Biochemist: The target is Crammer, a small fly protein. Where does our antibody Fv sit on it?

Structural biologist: Across several helices and their adjoining loops, on a surface that mixes hydrophobic and charged side chains. Every structure and binding outcome here is a computer prediction, with no measurement behind it.

Biochemist: Here is the target: MSLVSDEEWVEYKSKFDKNYEAEEDLMRRRIYAESKARIEEHNRKFEKGEVTWKMGINHLADLTPEEFAQRCGKKVPPN

And the starting Fv: VH: QVQLVQSGPEVKKPGTSMKISCKASGFTDSYYLVQWVRQARGQRLEWIGWIFFENGWTNYAQKFQERVTITRDMSTSTAYMELSSLRSEDTAVYYCAANPFGFLSFQYWGQGTLVTVSS VL: DIQMTQSPSSLSASVGDRVTITCRASQSTGNEVNWYQQKPGRAPKLLIYAELLEASGVPSRFSGSGSGTDFTLTISSLQPEDFATYYCQQFGSRTITFGQGTKLEIK

Predicted complex (target, then binder):
Amino acid sequence: MSLVSDEEWVEYKSKFDKNYEAEEDLMRRRIYAESKARIEEHNRKFEKGEVTWKMGINHLADLTPEEFAQRCGKKVPPN
Amino acid sequence: QVQLVQSGPEVKKPGTSMKISCKASGFTDSYYLVQWVRQARGQRLEWIGWIFFENGWTNYAQKFQERVTITRDMSTSTAYMELSSLRSEDTAVYYCAANPFGFLSFQYWGQGTLVTVSS
Amino acid sequence: DIQMTQSPSSLSASVGDRVTITCRASQSTGNEVNWYQQKPGRAPKLLIYAELLEASGVPSRFSGSGSGTDFTLTISSLQPEDFATYYCQQFGSRTITFGQGTKLEIK
Repeated sequence: MSLVSDEEWVEYKSKFDKNYEAEEDLMRRRIYAESKARIEEHNRKFEKGEVTWKMGINHLADLTPEEFAQRCGKKVPPN
Repeated sequence: QVQLVQSGPEVKKPGTSMKISCKASGFTDSYYLVQWVRQARGQRLEWIGWIFFENGWTNYAQKFQERVTITRDMSTSTAYMELSSLRSEDTAVYYCAANPFGFLSFQYWGQGTLVTVSS
Repeated sequence: DIQMTQSPSSLSASVGDRVTITCRASQSTGNEVNWYQQKPGRAPKLLIYAELLEASGVPSRFSGSGSGTDFTLTISSLQPEDFATYYCQQFGSRTITFGQGTKLEIK
């Protein structure tokens, strides 16, 4: 899996005040790259008129799905 | 495009439960949240919780945690919110809203469901 | 947990005016504030994402700014369709809360 450029990754971390030790930094960079790819795929659909809104990159883009789901309060098992 | 259609208004007695539905259409996958928010007359919006449609994971506001259950049915693309032990202060318009996974904004909104709790 | 206090609670203005609405968080939100517009009898509408204005169909006259605890929604030149109630919303690490609203009325 390709990582985003050093410049982009540094900019993202600076914008959202992120500071990671080396091992975590690599993991977070990979998660960020995956989120960006999903956002770009969605935005291609926007350009084709298939969806009516565009996605942007936010401070949650380097979270795993599990981390995002657990961010605010208790988790309840799936129905 | 994306539409959320909620079930109709309800009148309930204190101590009972209510369950409202929110049918989502127009999403191209299941990687989205359905969130529930309520608004009593003249009051601010109040977040209740969300469900991740892909796997059914939920997150509830602390205020409602003991009384709310949010579920979904993937075959009908419908989310449900049930609130138990109703009181008069639960009278409000209840909205569902939806957004892609990874965001906590409220991008698409249902039309609202008025729930009135009175004896 | 995090309380959001908007000011003013109501505001009268004319078409073409520049308007600012403020929202103060009881503790830092880390720039995680969204803005919504609501008209009577209607569901709210998302105007401003916290860090980015990526939503389609939001007029350029709407802008958001601020950080930490203080946030501002600015409408640079009011249009007739902008008279509504505006809410800020924080989505910090623990809870989602909304401000009490600012009603923008025609003068």

Numbering runs sequentially along each chain. Antibody residues carry VH or VL, and the rest are Crammer's. The baseline is the best design so far. Would the mutant with VH F103M and VL S93F bind more weakly than the start, or more strongly?

Structural biologist: Probably neither; the predictions are roughly equal. In CDR-H3, VH M103 keeps the phenylalanine's contact with M55 and adds W53. In CDR-L3, VL F93 makes a backbone hydrogen bond with C72, which serine only brushes. However, VH L104 leaves F68, perhaps offsetting the gains. We keep the start.

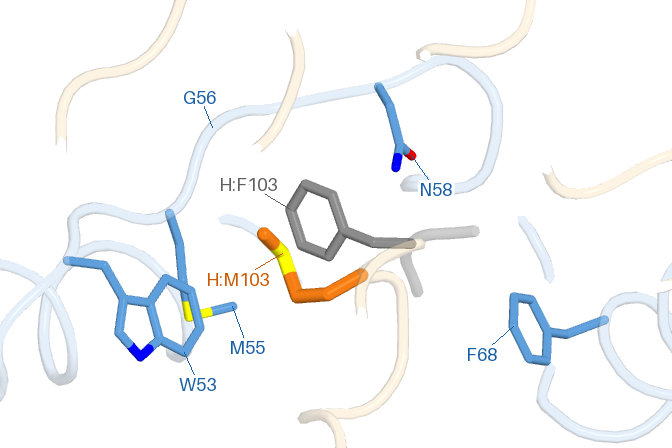
VH F103M near Crammer's W53 and M55, with the old side chain gray, the new one orange and target residues blue. Throughout, dashed lines are the polar contacts of just the one model drawn; the discussion ignores those that don't recur across predictions.

Biochemist: Does VH F103I bind more tightly than the baseline?

Structural biologist: No, predicted binding is weaker. Phenylalanine rests against M55, but the mutant cannot be placed reliably. Isoleucine's branch near the backbone may fit poorly, though no contacts confirm that.

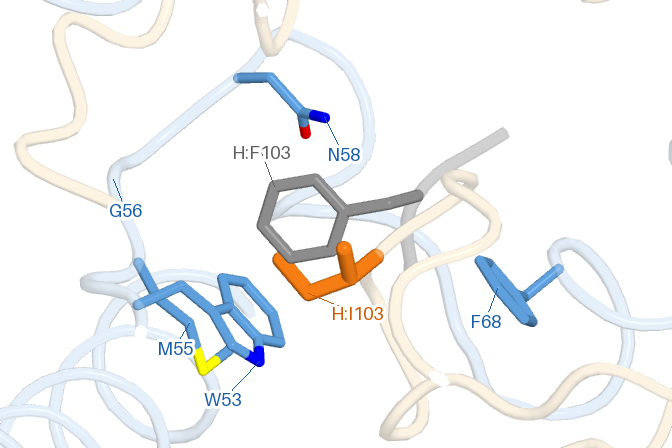
VH F103I near Crammer's W53, M55 and G56.

Biochemist: Does VH F101Y with VL L52S gain or lose affinity?

Structural biologist: Neither; predicted affinity is about the same, though the mutant's placement is uncertain. In the baseline, VH F101 in CDR-H3 lies against P65 and F68, while VL L52 in CDR-L2 grazes G56 and I57. I can't say what their replacements touch, and neither is kept.

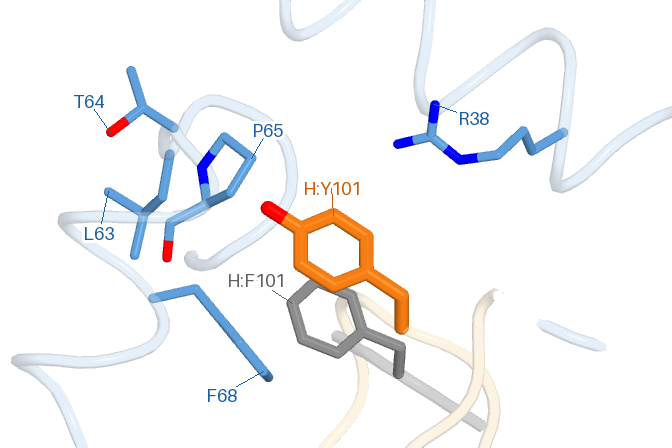
VH F101Y near Crammer's L63, P65 and F68.

Biochemist: Do VH E54Y and VH P100Y strengthen or weaken the complex?

Structural biologist: They strengthen it greatly in the model, and both enter the baseline. In CDR-H3, VH P100 touches W53 and M55, whereas tyrosine spans H42 and M55. VH position 54, in CDR-H2, has no consistent contact before or after. Elsewhere, VH T28 gains K45, and VH W50 gains K74 and a hydrogen bond to the C72 backbone, although VL S56 loses F46. The larger ring at VH 100 may fill the site better, but the edits come together, so neither earns sole credit.

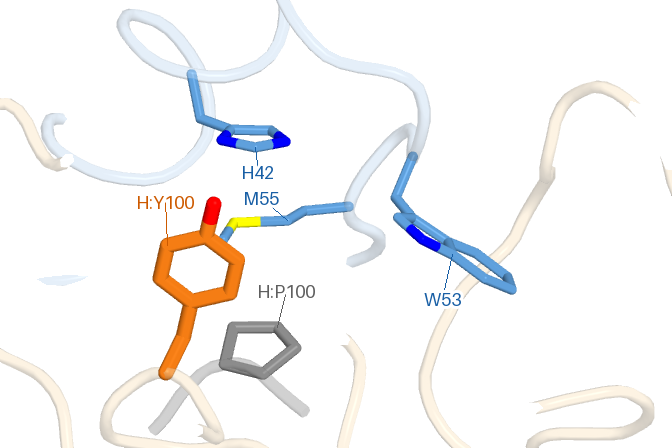
VH P100Y near Crammer's H42, W53 and M55.

Biochemist: Would VL Y49M with VL E51Q bind more weakly or more strongly?

Structural biologist: Far more weakly, the model predicts. The framework residue VL Y49 leans on W53, and VL E51 in CDR-L2 skims G56 and N58. Losing an aromatic partner for W53 could matter, but the mutant has no dependable structure to check.

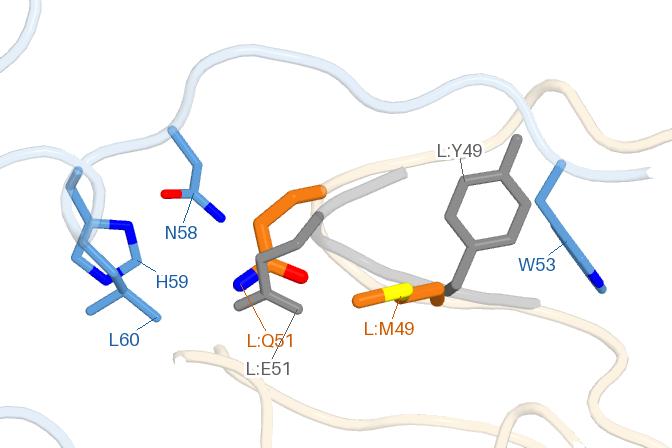
VL Y49M and VL E51Q, laid onto the baseline's pose, near Crammer's W53, N58 and H59.

Biochemist: Does VH T28P with VH F101W bind more tightly?

Structural biologist: No, computed binding is much weaker. Proline in CDR-H1 gives up the threonine's contact with K45. VH W101 keeps P65 and F68 and adds R38, L63 and T64, yet VH W50 and VH T58 lose K74, and VH W57 loses P65. The bulky ring may shift CDR-H2, or the proline may distort its own loop.

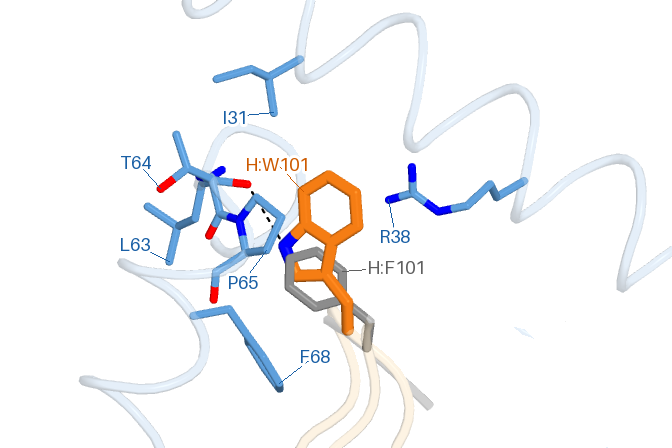
VH F101W near Crammer's R38, P65 and F68.

Biochemist: Does VH Y100F with VH L104F gain or lose affinity?

Structural biologist: It loses a great deal of predicted affinity. VH F100 still touches H42 and M55. Further along CDR-H3, VH L104 contacts L60, F68 and R71, while phenylalanine meets F68 and C72. CDR-L3 gains contacts, but VH W50 and VH T58 lose their hydrogen bonds to C72 and K74. Crowding at VH 104 is plausible, though the missing hydroxyl could also matter.

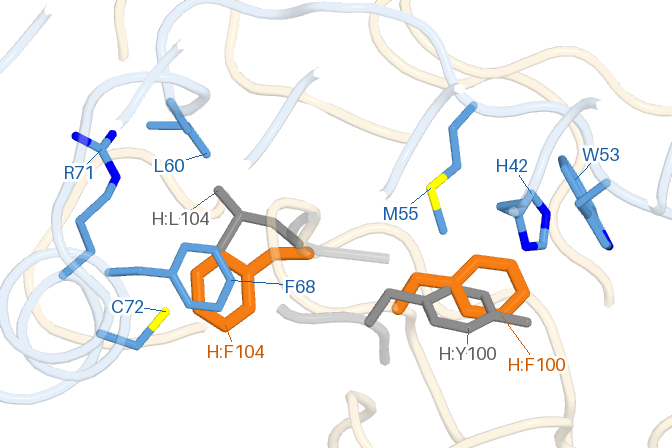
VH Y100F and VH L104F near Crammer's H42, M55, F68 and C72.

Biochemist: Do VL E32Y and VL F91I strengthen or weaken the complex?

Structural biologist: They weaken it sharply in the prediction. VL E32 in CDR-L1 forms a salt bridge with R71 and a hydrogen bond with H59; uncharged tyrosine merely rests against H59. VL F91 in CDR-L3 covers C72 and bonds to R71 through its backbone, whereas isoleucine hardly reaches the target. VH contacts with K74 also disappear.

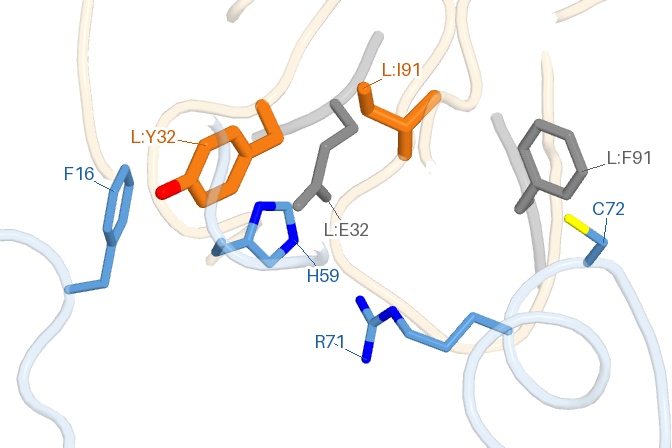
VL E32Y and VL F91I near Crammer's H59, R71 and C72.

Biochemist: Can I order VL F91G without worrying about losing binding?

Structural biologist: No, binding is expected to drop steeply. Glycine loses the C72 packing and the backbone bond to R71, and VH W50 and VH T58 again release K74. This single edit suggests that the ring supports the neighbouring interface too.

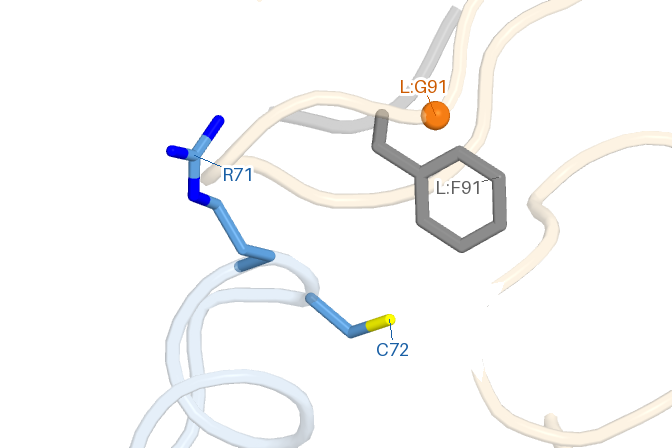
VL F91G near Crammer's R71 and C72.

Biochemist: Would VL L53S bind more weakly than the baseline, or more strongly?

Structural biologist: More weakly, by the prediction. This CDR-L2 leucine sits against M55, while serine only grazes G56, and VL Y49 loses W53. A small polar group probably covers this hydrophobic patch poorly.

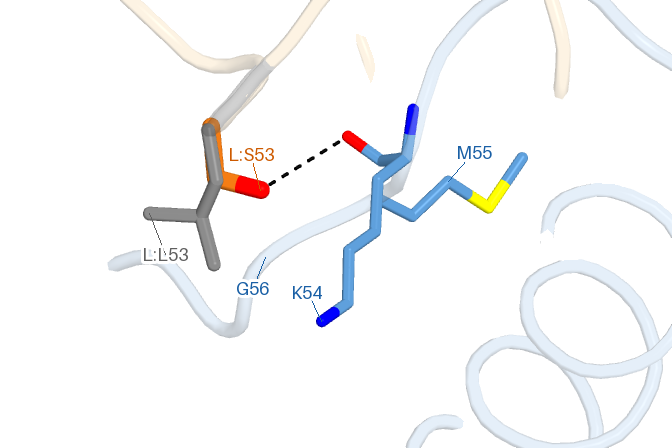
VL L53S near Crammer's K54, M55 and G56.

Biochemist: Does VH F103Y bind more tightly?

Structural biologist: No, modelled binding is essentially unchanged, so the baseline stands. Tyrosine keeps M55 and adds a hydrogen bond to the G56 backbone. Meanwhile, VH L104 loses its packing against R71, as does VL E32 against H59, which may cancel the benefit.

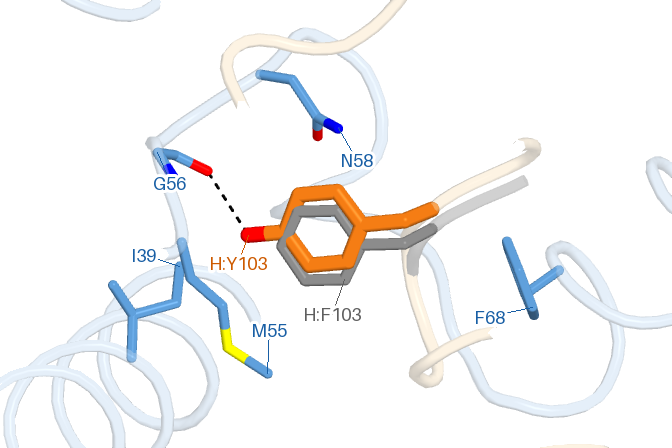
VH F103Y near Crammer's I39, M55 and G56.

Biochemist: Does VH Q107H gain or lose affinity?

Structural biologist: It gains predicted affinity and joins the baseline. Both side chains at this CDR-H3 position touch W53, but histidine's flat ring may suit the indole better. VH Y100 now reaches W53 too, and VH Y108 hydrogen-bonds to it, although VL L46 loses touch with it.

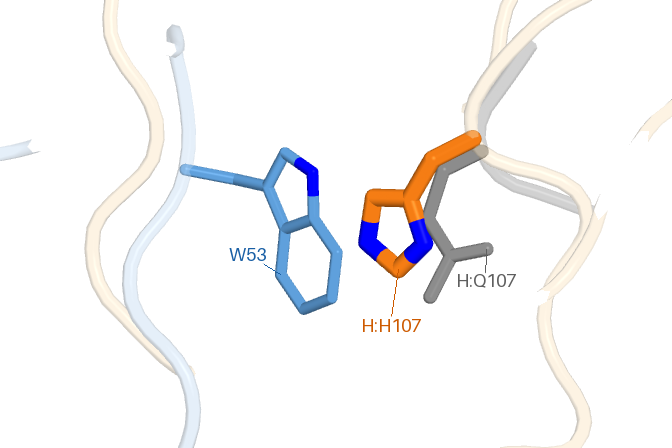
VH Q107H beside Crammer's W53.

Biochemist: Do VH F101Y and VH F103Y together strengthen or weaken the complex?

Structural biologist: They strengthen it in the model, and both are kept. VH Y101 retains P65 and F68, adds R38, L63 and T64, and hydrogen-bonds to the L63 backbone. VH Y103 keeps M55, trades I39 for W53 and bonds to the G56 backbone. Tryptophan at VH 101 reaches the same residues without that bond to L63, so the hydroxyls may matter. Yet each tyrosine also appears in an earlier neutral mutant, so the gain may depend on their pairing or on the changed baseline.

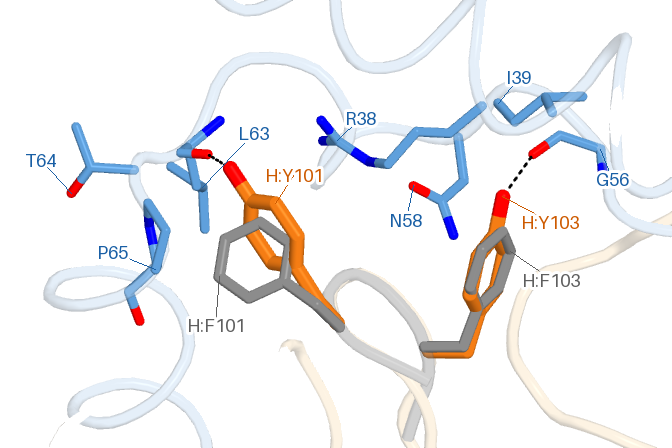
VH F101Y and VH F103Y near Crammer's R38, G56, L63 and P65.

Biochemist: Can I order VH G102L with VL L53S without losing binding?

Structural biologist: No, predicted binding drops. In CDR-H3, VH L102 preserves glycine's backbone bond to N58 and adds S35 and A61. But VL S53 abandons the leucine's contacts with W53 and M55. That edit is unfavorable alone, so it may explain the loss; the effect of VH G102L remains unresolved.

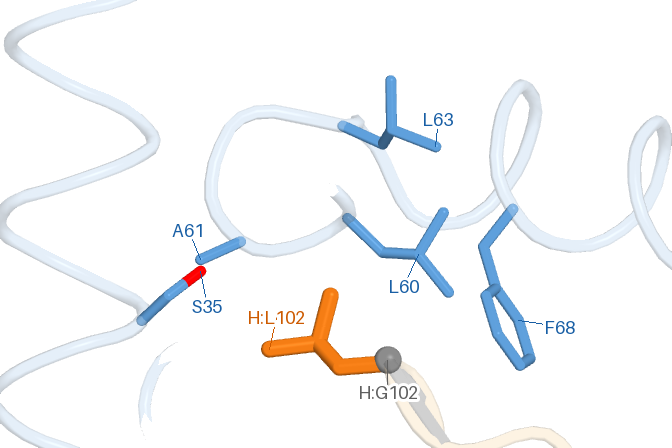
VH G102L near Crammer's S35, L60 and A61.

Biochemist: Would VL R94S bind more weakly or more strongly?

Structural biologist: Probably neither; the predictions are about level, and arginine stays. In CDR-L3 it only brushes G73 and K75, and serine brushes G73, so the charge seems to contribute little.

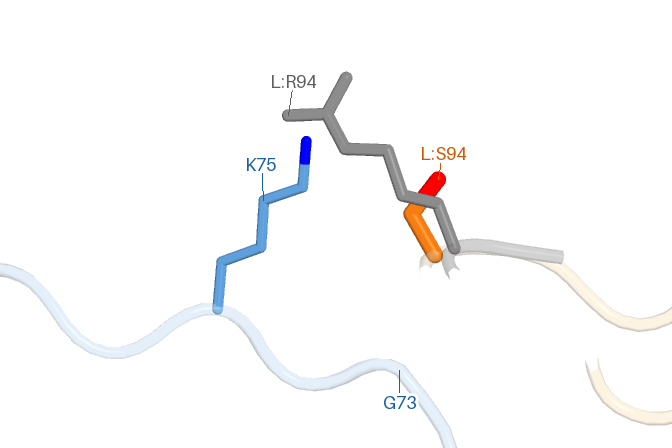
VL R94S near Crammer's G73 and K75.

Biochemist: Which design comes out best overall?

Structural biologist: The one carrying VH E54Y, VH P100Y, VH F101Y, VH F103Y and VH Q107H, with VL unchanged. It is predicted to bind far better than the start, with a confidently modelled interface: VH: QVQLVQSGPEVKKPGTSMKISCKASGFTDSYYLVQWVRQARGQRLEWIGWIFFYNGWTNYAQKFQERVTITRDMSTSTAYMELSSLRSEDTAVYYCAANYYGYLSFHYWGQGTLVTVSS VL: DIQMTQSPSSLSASVGDRVTITCRASQSTGNEVNWYQQKPGRAPKLLIYAELLEASGVPSRFSGSGSGTDFTLTISSLQPEDFATYYCQQFGSRTITFGQGTKLEIK

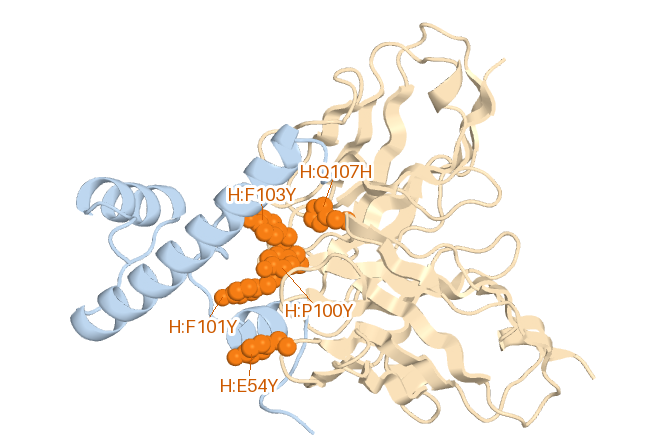
The whole final complex, with Crammer pale blue, the Fv pale orange and side chains that differ from the start as orange spheres.

Biochemist: So what does Crammer want from a binder?

Structural biologist: The predictions favor rings and hydrophobic cover around W53 and M55, from VH Y100, VH Y103, VH H107, VH Y108 and VL L53. They favor paired tyrosines at VH 101 and VH 103, which both pack and bond to the target's backbone. VH L104 covers L60 and F68, while the aromatic VH W50, VH W57 and VL F91 hold the region around A69, C72 and K74.

They disfavor isoleucine at VH 103, serine at VL 53 and glycine at VL 91. Evidence against replacing VL Y49 or VL E32, enlarging VH L104, or putting tryptophan at VH 101 comes only from paired edits. Avoid buying new contacts at the cost of CDR-H2's hold on K74, a loss that accompanies several of the largest predicted drops.